Biochemist: The target is an archaeal Sm domain-containing protein: MATPLDLLEKNINQTVFVILKPGMWVRGILRSYDKYLNLVLDECEEIIHDPETEKTDTRRLGSLIVRGDNVVSITPVKQ

The starting minibinder is: NELEEYGGGRIYKVKGSEKVKKILFLIVRNYDKLSEESKKELKEILKGDDEEVIKNLKEFMKKNKEIYKKYLPELN

This is the structural model for those sequences.
Amino acid sequence: MATPLDLLEKNINQTVFVILKPGMWVRGILRSYDKYLNLVLDECEEIIHDPETEKTDTRRLGSLIVRGDNVVSITPVKQ
Amino acid sequence: NELEEYGGGRIYKVKGSEKVKKILFLIVRNYDKLSEESKKELKEILKGDDEEVIKNLKEFMKKNKEIYKKYLPELN
């Protein structure tokens, strides 16, 4: 579903899954956004998938500010 | 308090109170336009107490008004 500003507003203080160029996957708590889809995320984890082993690993990143021009998608994790 | 580039300059790792992070949110919109001297100044500002950091981040944006002029109203 591509209603980005409405989706962001509904998910303030909720966990979201964000895909960034060129294929970086991040999961974190959405704290703030602007109309250009720049984001402030807390308690972020990078999700690292190794296609050779099919193992998934996570790396803690803490709080992030993400530039909107690199955002591919934003998905609520569970709601 | 902390600001650090990650992921080749698309992502910024930050530490701080919510108010500090809001100001950093404005600053990073044009982080690549800052001189290396200004980036170092920013990191020194972040070492202080929250009340000083908030004050000094606002002054940092005012000192760099050529870059941040249109965002200064959002500081209030």

Structural biologist: All structures and binding outcomes here are computed, not measured.

Biochemist: Does I11V+K21R+K33S+E36D make a better binder?

Structural biologist: No, they are predicted to be on par, so the starting design stays. The smaller V11 trades target L20, M24 and L64 for V66, while R21 keeps the salt bridge to target D42. Binder positions 33 and 36 make no lasting contact.

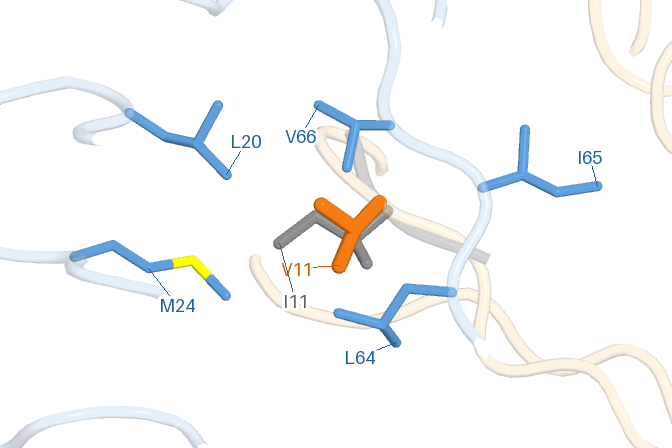
I11V is shown near target L20, M24, L64 and V66, with the old side chain gray, the new orange and the target blue. Here and below, any dashes link polar atoms that lie close in one sampled model; the text follows the consensus of the predictions, so the two can differ.

Biochemist: What does G9Y+K65P do to affinity?

Structural biologist: Predicted affinity holds steady. G9 only grazes target R67, whereas Y9 rests against target K21 and P22 and makes a backbone hydrogen bond to N70, without evident benefit. Binder position 65 stays out of contact.

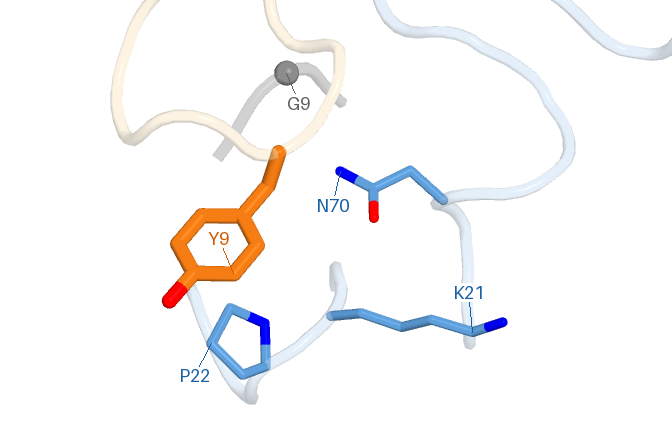
G9Y is shown near target K21, P22 and N70, with the old binder overlaid on the new pose.

Biochemist: Does Y6F+R10Y+F25L+E41L strengthen or weaken binding?

Structural biologist: Neither, in the predictions. F6 loses the hydrogen bonds to target E46 and R59, and L25 gives up target D34 and L39. Y10 adds packing against target R67 and D69, which may compensate.

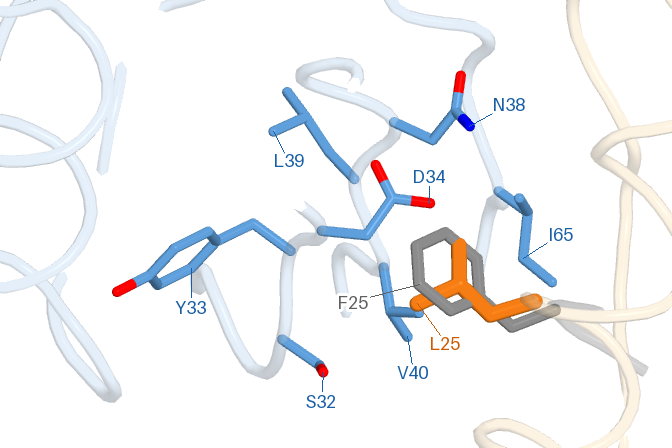
F25L is shown near target Y33, N38, V40 and I65.

Biochemist: Is R10K+K21I favourable?

Structural biologist: Yes, predicted binding improves, making this the best design so far. K10 keeps the backbone hydrogen bond with target R67 and gains a salt bridge to D69. I21 loses the polar links to target D42 and S63. The new bridge may outweigh that loss, but neither substitution is tested alone.

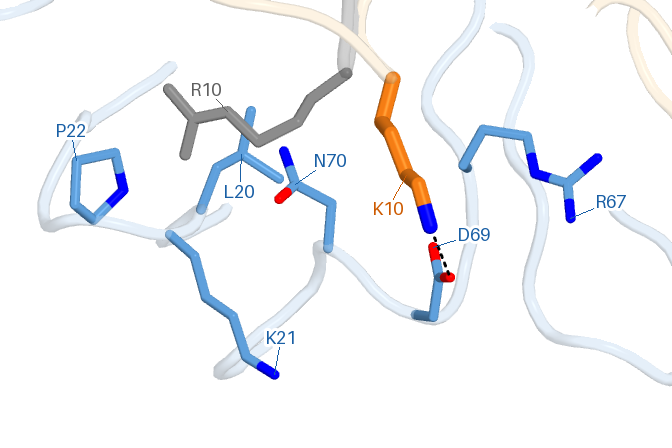
R10K is shown near target R67, D69 and N70.

Biochemist: Does adding N30G retain, exceed or fall short of that binding?

Structural biologist: It is predicted to exceed it, and is carried forward. Position 30 only brushes target R67 either way, but binder V28 now packs against that arginine, and binder R29 and Y71 against target Y36. Glycine may let the first helix settle closer.

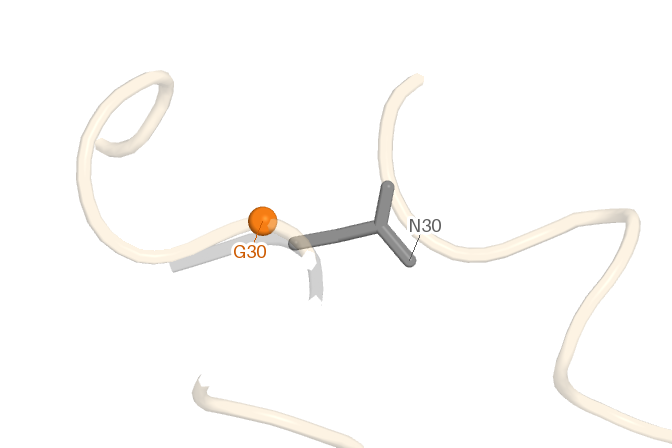
N30G is shown with no target residue close enough to draw.

Biochemist: Is the E18K version a better binder?

Structural biologist: No, it is predicted to be on par, and is dropped. Neither side chain at this helix position engages the target, probably explaining why charge reversal matters little.

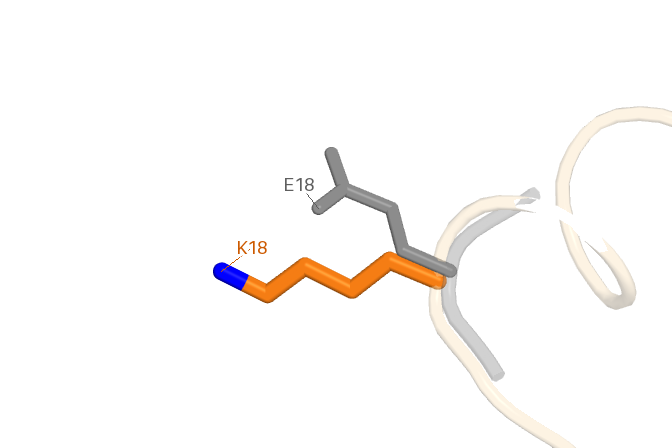
E18K is shown with no target residue nearby.

Biochemist: How does I11V+I67Y+Y71E+P73E affect affinity?

Structural biologist: It raises predicted affinity, and all four substitutions are kept. On the binder's strand, V11 holds target L64 but releases L20 and M24. In its last helix, E71 loses target Y36, and positions 67 and 73 make no steady contact. These contacts don't explain the gain.

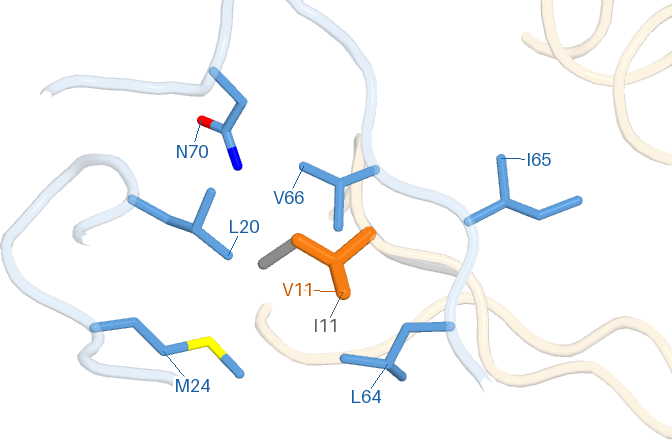
I11V is shown near target L20, M24 and L64.

Biochemist: Does Y6F+R29Q strengthen or weaken binding?

Structural biologist: It is predicted to weaken it. Lacking the hydroxyl, F6 still touches target M24 and L61 but loses the hydrogen bonds to E46 and R59. Neutral Q29 hydrogen-bonds to target N38 and R67 but gives up the D34 salt bridge and Y36 packing. Either loss could matter.

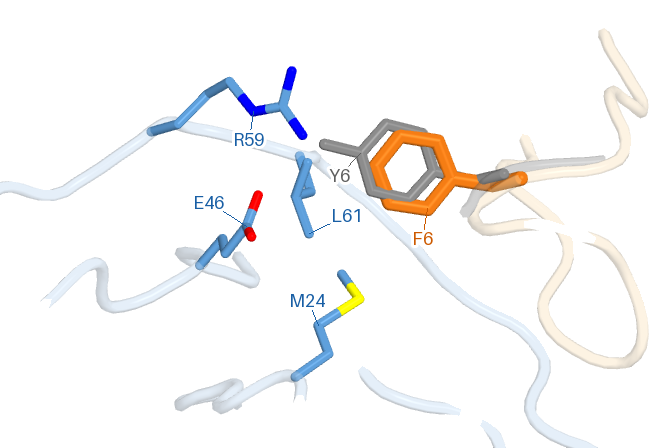
Y6F is shown near target M24, E46, R59 and L61.

Biochemist: Is Y6F+V11K a favourable change?

Structural biologist: No, it is predicted to be highly unfavourable, with no reliable placement on the target. Besides removing the Y6 hydroxyl, it puts a charge where V11 meets target L64, plausibly a poor match for that hydrophobic surface.

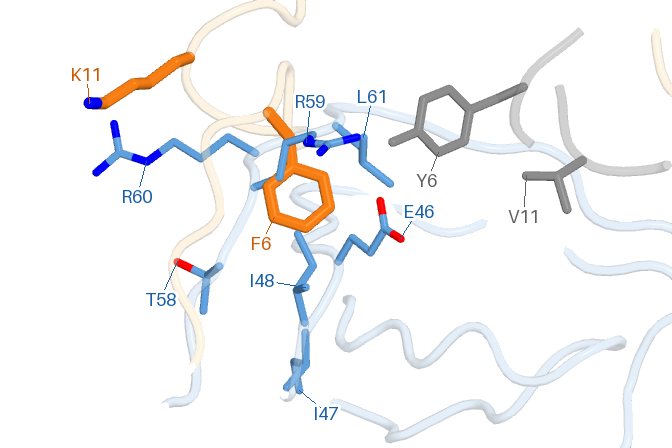
Y6F+V11K is overlaid on the earlier pose near target E46, R59 and L61.

Biochemist: Does K10R+Y12S match the best design so far?

Structural biologist: It falls far short in predicted binding, and its pose is uncertain. Y12 pairs backbones with target I65 and lies against I65 and R67. Serine is much smaller and favours strands less, so it may undermine both roles.

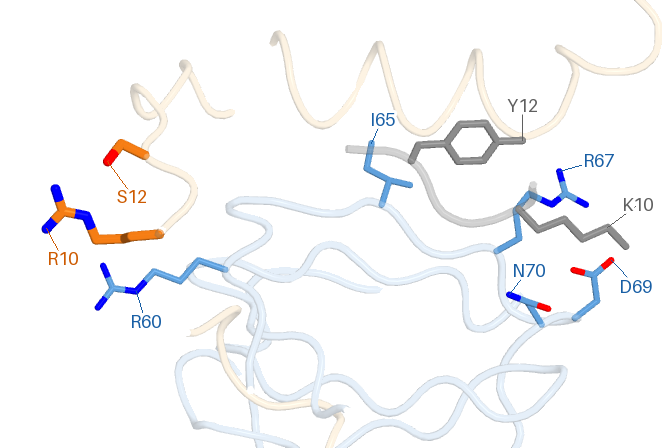
K10R+Y12S is overlaid on the earlier pose near target I65, R67 and D69.

Biochemist: Does K40E give a better binder?

Structural biologist: No, predicted binding is level, so it isn't kept. This position in the binder's second helix has no steady target partner with either charge.

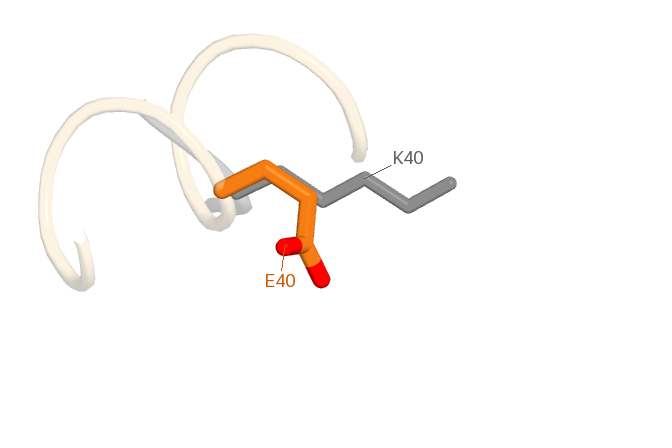
K40E is shown with no target residue nearby.

Biochemist: What does K10E+I21F do to affinity?

Structural biologist: It sharply lowers predicted affinity. E10 loses the salt bridge to target D69 and the backbone bond with R67, keeping only N70. Repulsion from D69 is a likely contributor, though the bulkier F21, now against target V40 and S63, could share the blame.

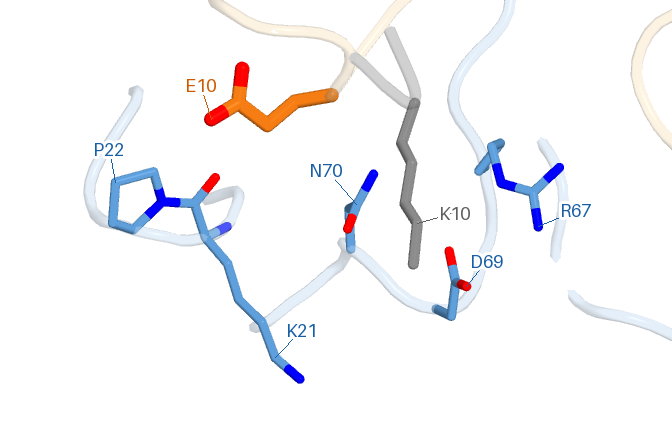
K10E is shown near target R67, D69 and N70.

Biochemist: Is binding stronger or weaker with Y12K+K63E?

Structural biologist: It is predicted to be far weaker, with no dependable pose. Binder position 63 has no steady contact to lose, so suspicion falls on Y12K, which replaces a ring lying against target I65 and R67 with a charge that could repel R67.

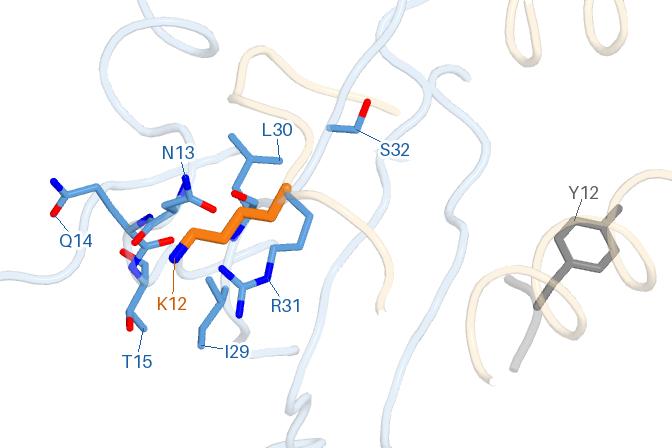
Y12K is overlaid on the earlier pose near target I29, L30 and R31.

Biochemist: Is G9Y+K10R+V11I+K33S favourable?

Structural biologist: No, this step is predicted to be unfavourable. Y9 reaches target P22, I11 regains target L20 and M24, and R10 keeps the bridge to target D69. Packing is lost between position 10 and target N70, and between binder V28 and target R67, but the contacts give no clear cause.

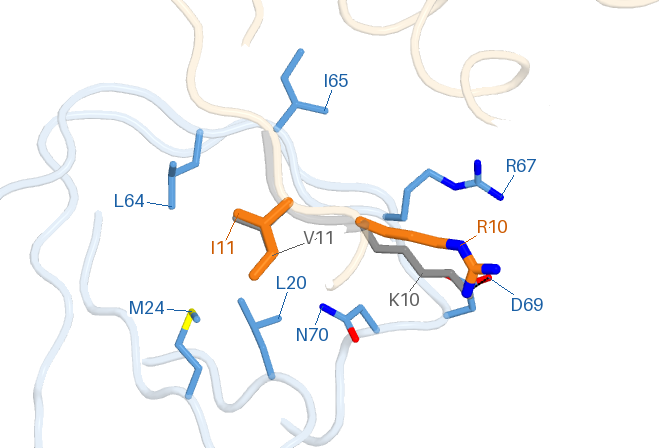
K10R+V11I is shown near target L20, M24, R67 and D69.

Biochemist: Does E18K, on the current background, retain, exceed or fall short of its binding?

Structural biologist: It retains the predicted binding and is again set aside. Position 18 still has no lasting target contact.

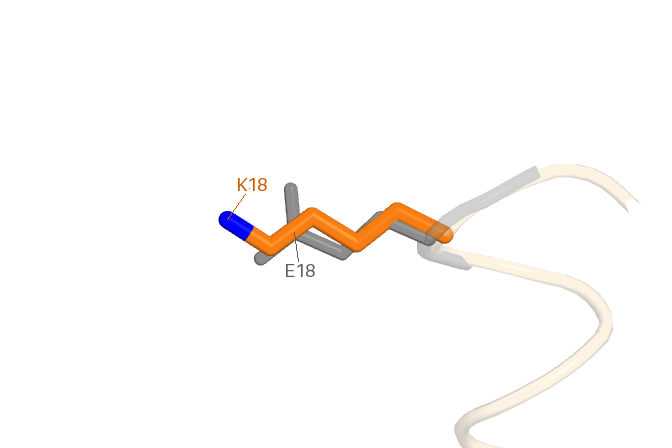
E18K is shown without any neighbouring target residue.

Biochemist: Is Y6F+K10R+Y12K+V14F a better binder?

Structural biologist: No, it is predicted to be far poorer, without a trustworthy pose. The Y6 hydroxyl and Y12 ring both go, and phenylalanine may crowd the spot where V14 meets target S63, L64 and I65. Their effects can't be separated.

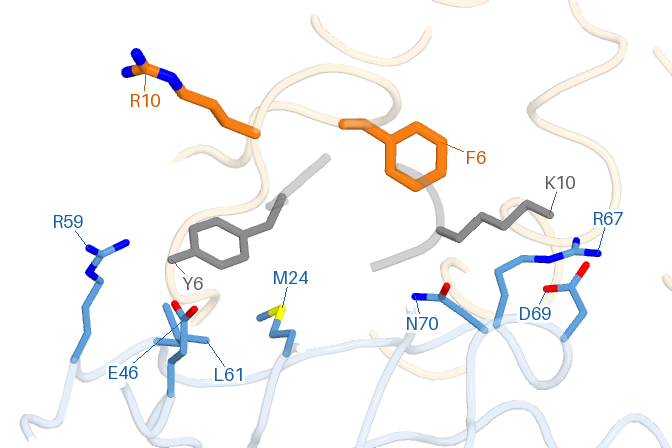
Y6F+K10R is overlaid on the earlier pose near target E46, R59, R67 and D69.

Biochemist: How does affinity respond to K10R+Y12F?

Structural biologist: Predicted affinity drops. R10 turns toward target K21, P22 and M24, abandoning the D69 salt bridge and R67 backbone bond. F12 keeps its backbone pairing with target I65 but stops packing against it. Even conservative substitutions seem able to unsettle this stretch.

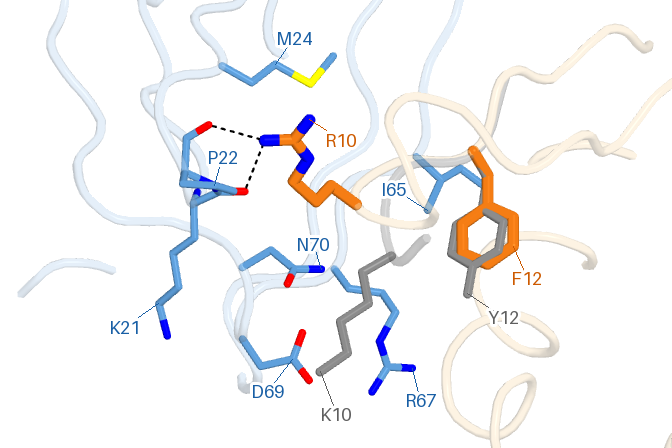
K10R+Y12F is shown near target K21, P22, I65 and R67.

Biochemist: Does Y6W+K10W+K13V+F25W strengthen or weaken binding?

Structural biologist: It is predicted to weaken it greatly, leaving no credible pose. Tryptophan cannot replace K10's bridge to target D69, and may fit poorly at binder position 6 or where F25 meets target Y33, V40 and I65. K13V also shortens a side chain touching target L64. No single culprit is isolated.

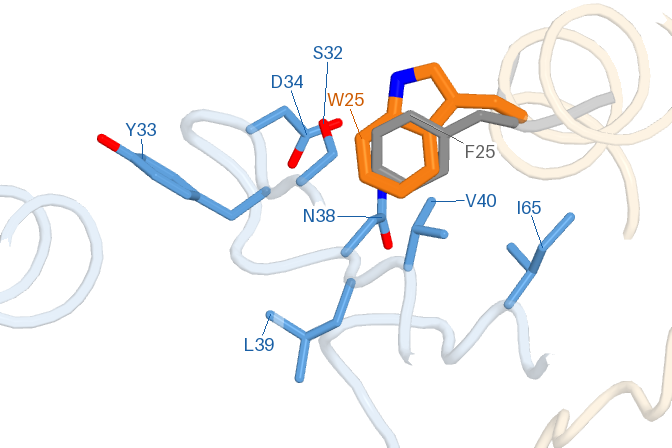
F25W is shown near target Y33, N38, V40 and I65.

Biochemist: Which design is best overall?

Structural biologist: The one carrying R10K+I11V+K21I+N30G+I67Y+Y71E+P73E, with a confidently modelled interface and far better predicted binding than the start: NELEEYGGGKVYKVKGSEKVIKILFLIVRGYDKLSEESKKELKEILKGDDEEVIKNLKEFMKKNKEYYKKELEELN

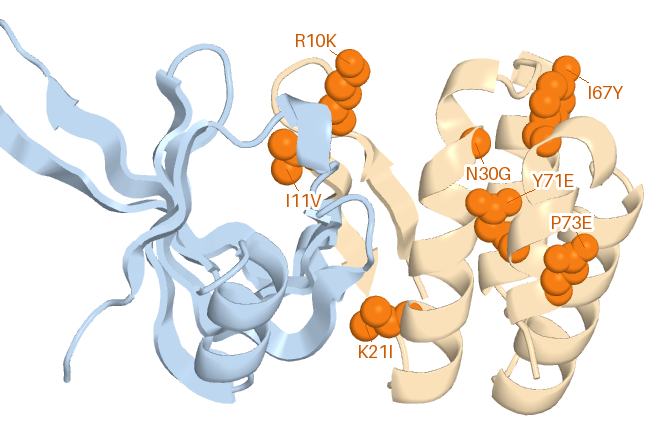
The final complex shows the target in pale blue, the binder in pale orange and the changed side chains as orange spheres.

Biochemist: What does this target want from a binder?

Structural biologist: The predictions favour backbone pairing of binder positions 10, 12 and 14 with target R67, I65 and S63. Along that stretch, they prefer lysine at 10 for target D69, a hydrophobic residue such as valine at 11, tyrosine at 12 and a compact valine at 14.

Around it, binder Y6 offers a hydroxyl to target E46 and R59, F25 covers the patch around target V40 and I65, and R29 pairs with target D34. Glycine at binder position 30 is the only gain traced to a single substitution.

The predictions argue against an acid at 10, a charge at 11, losing the ring at 12 and adding several bulky rings to the interface, though each warning rests on combined substitutions. Charge reversals at 18 and 40 change little, and extra contacts alone do not ensure better predicted binding.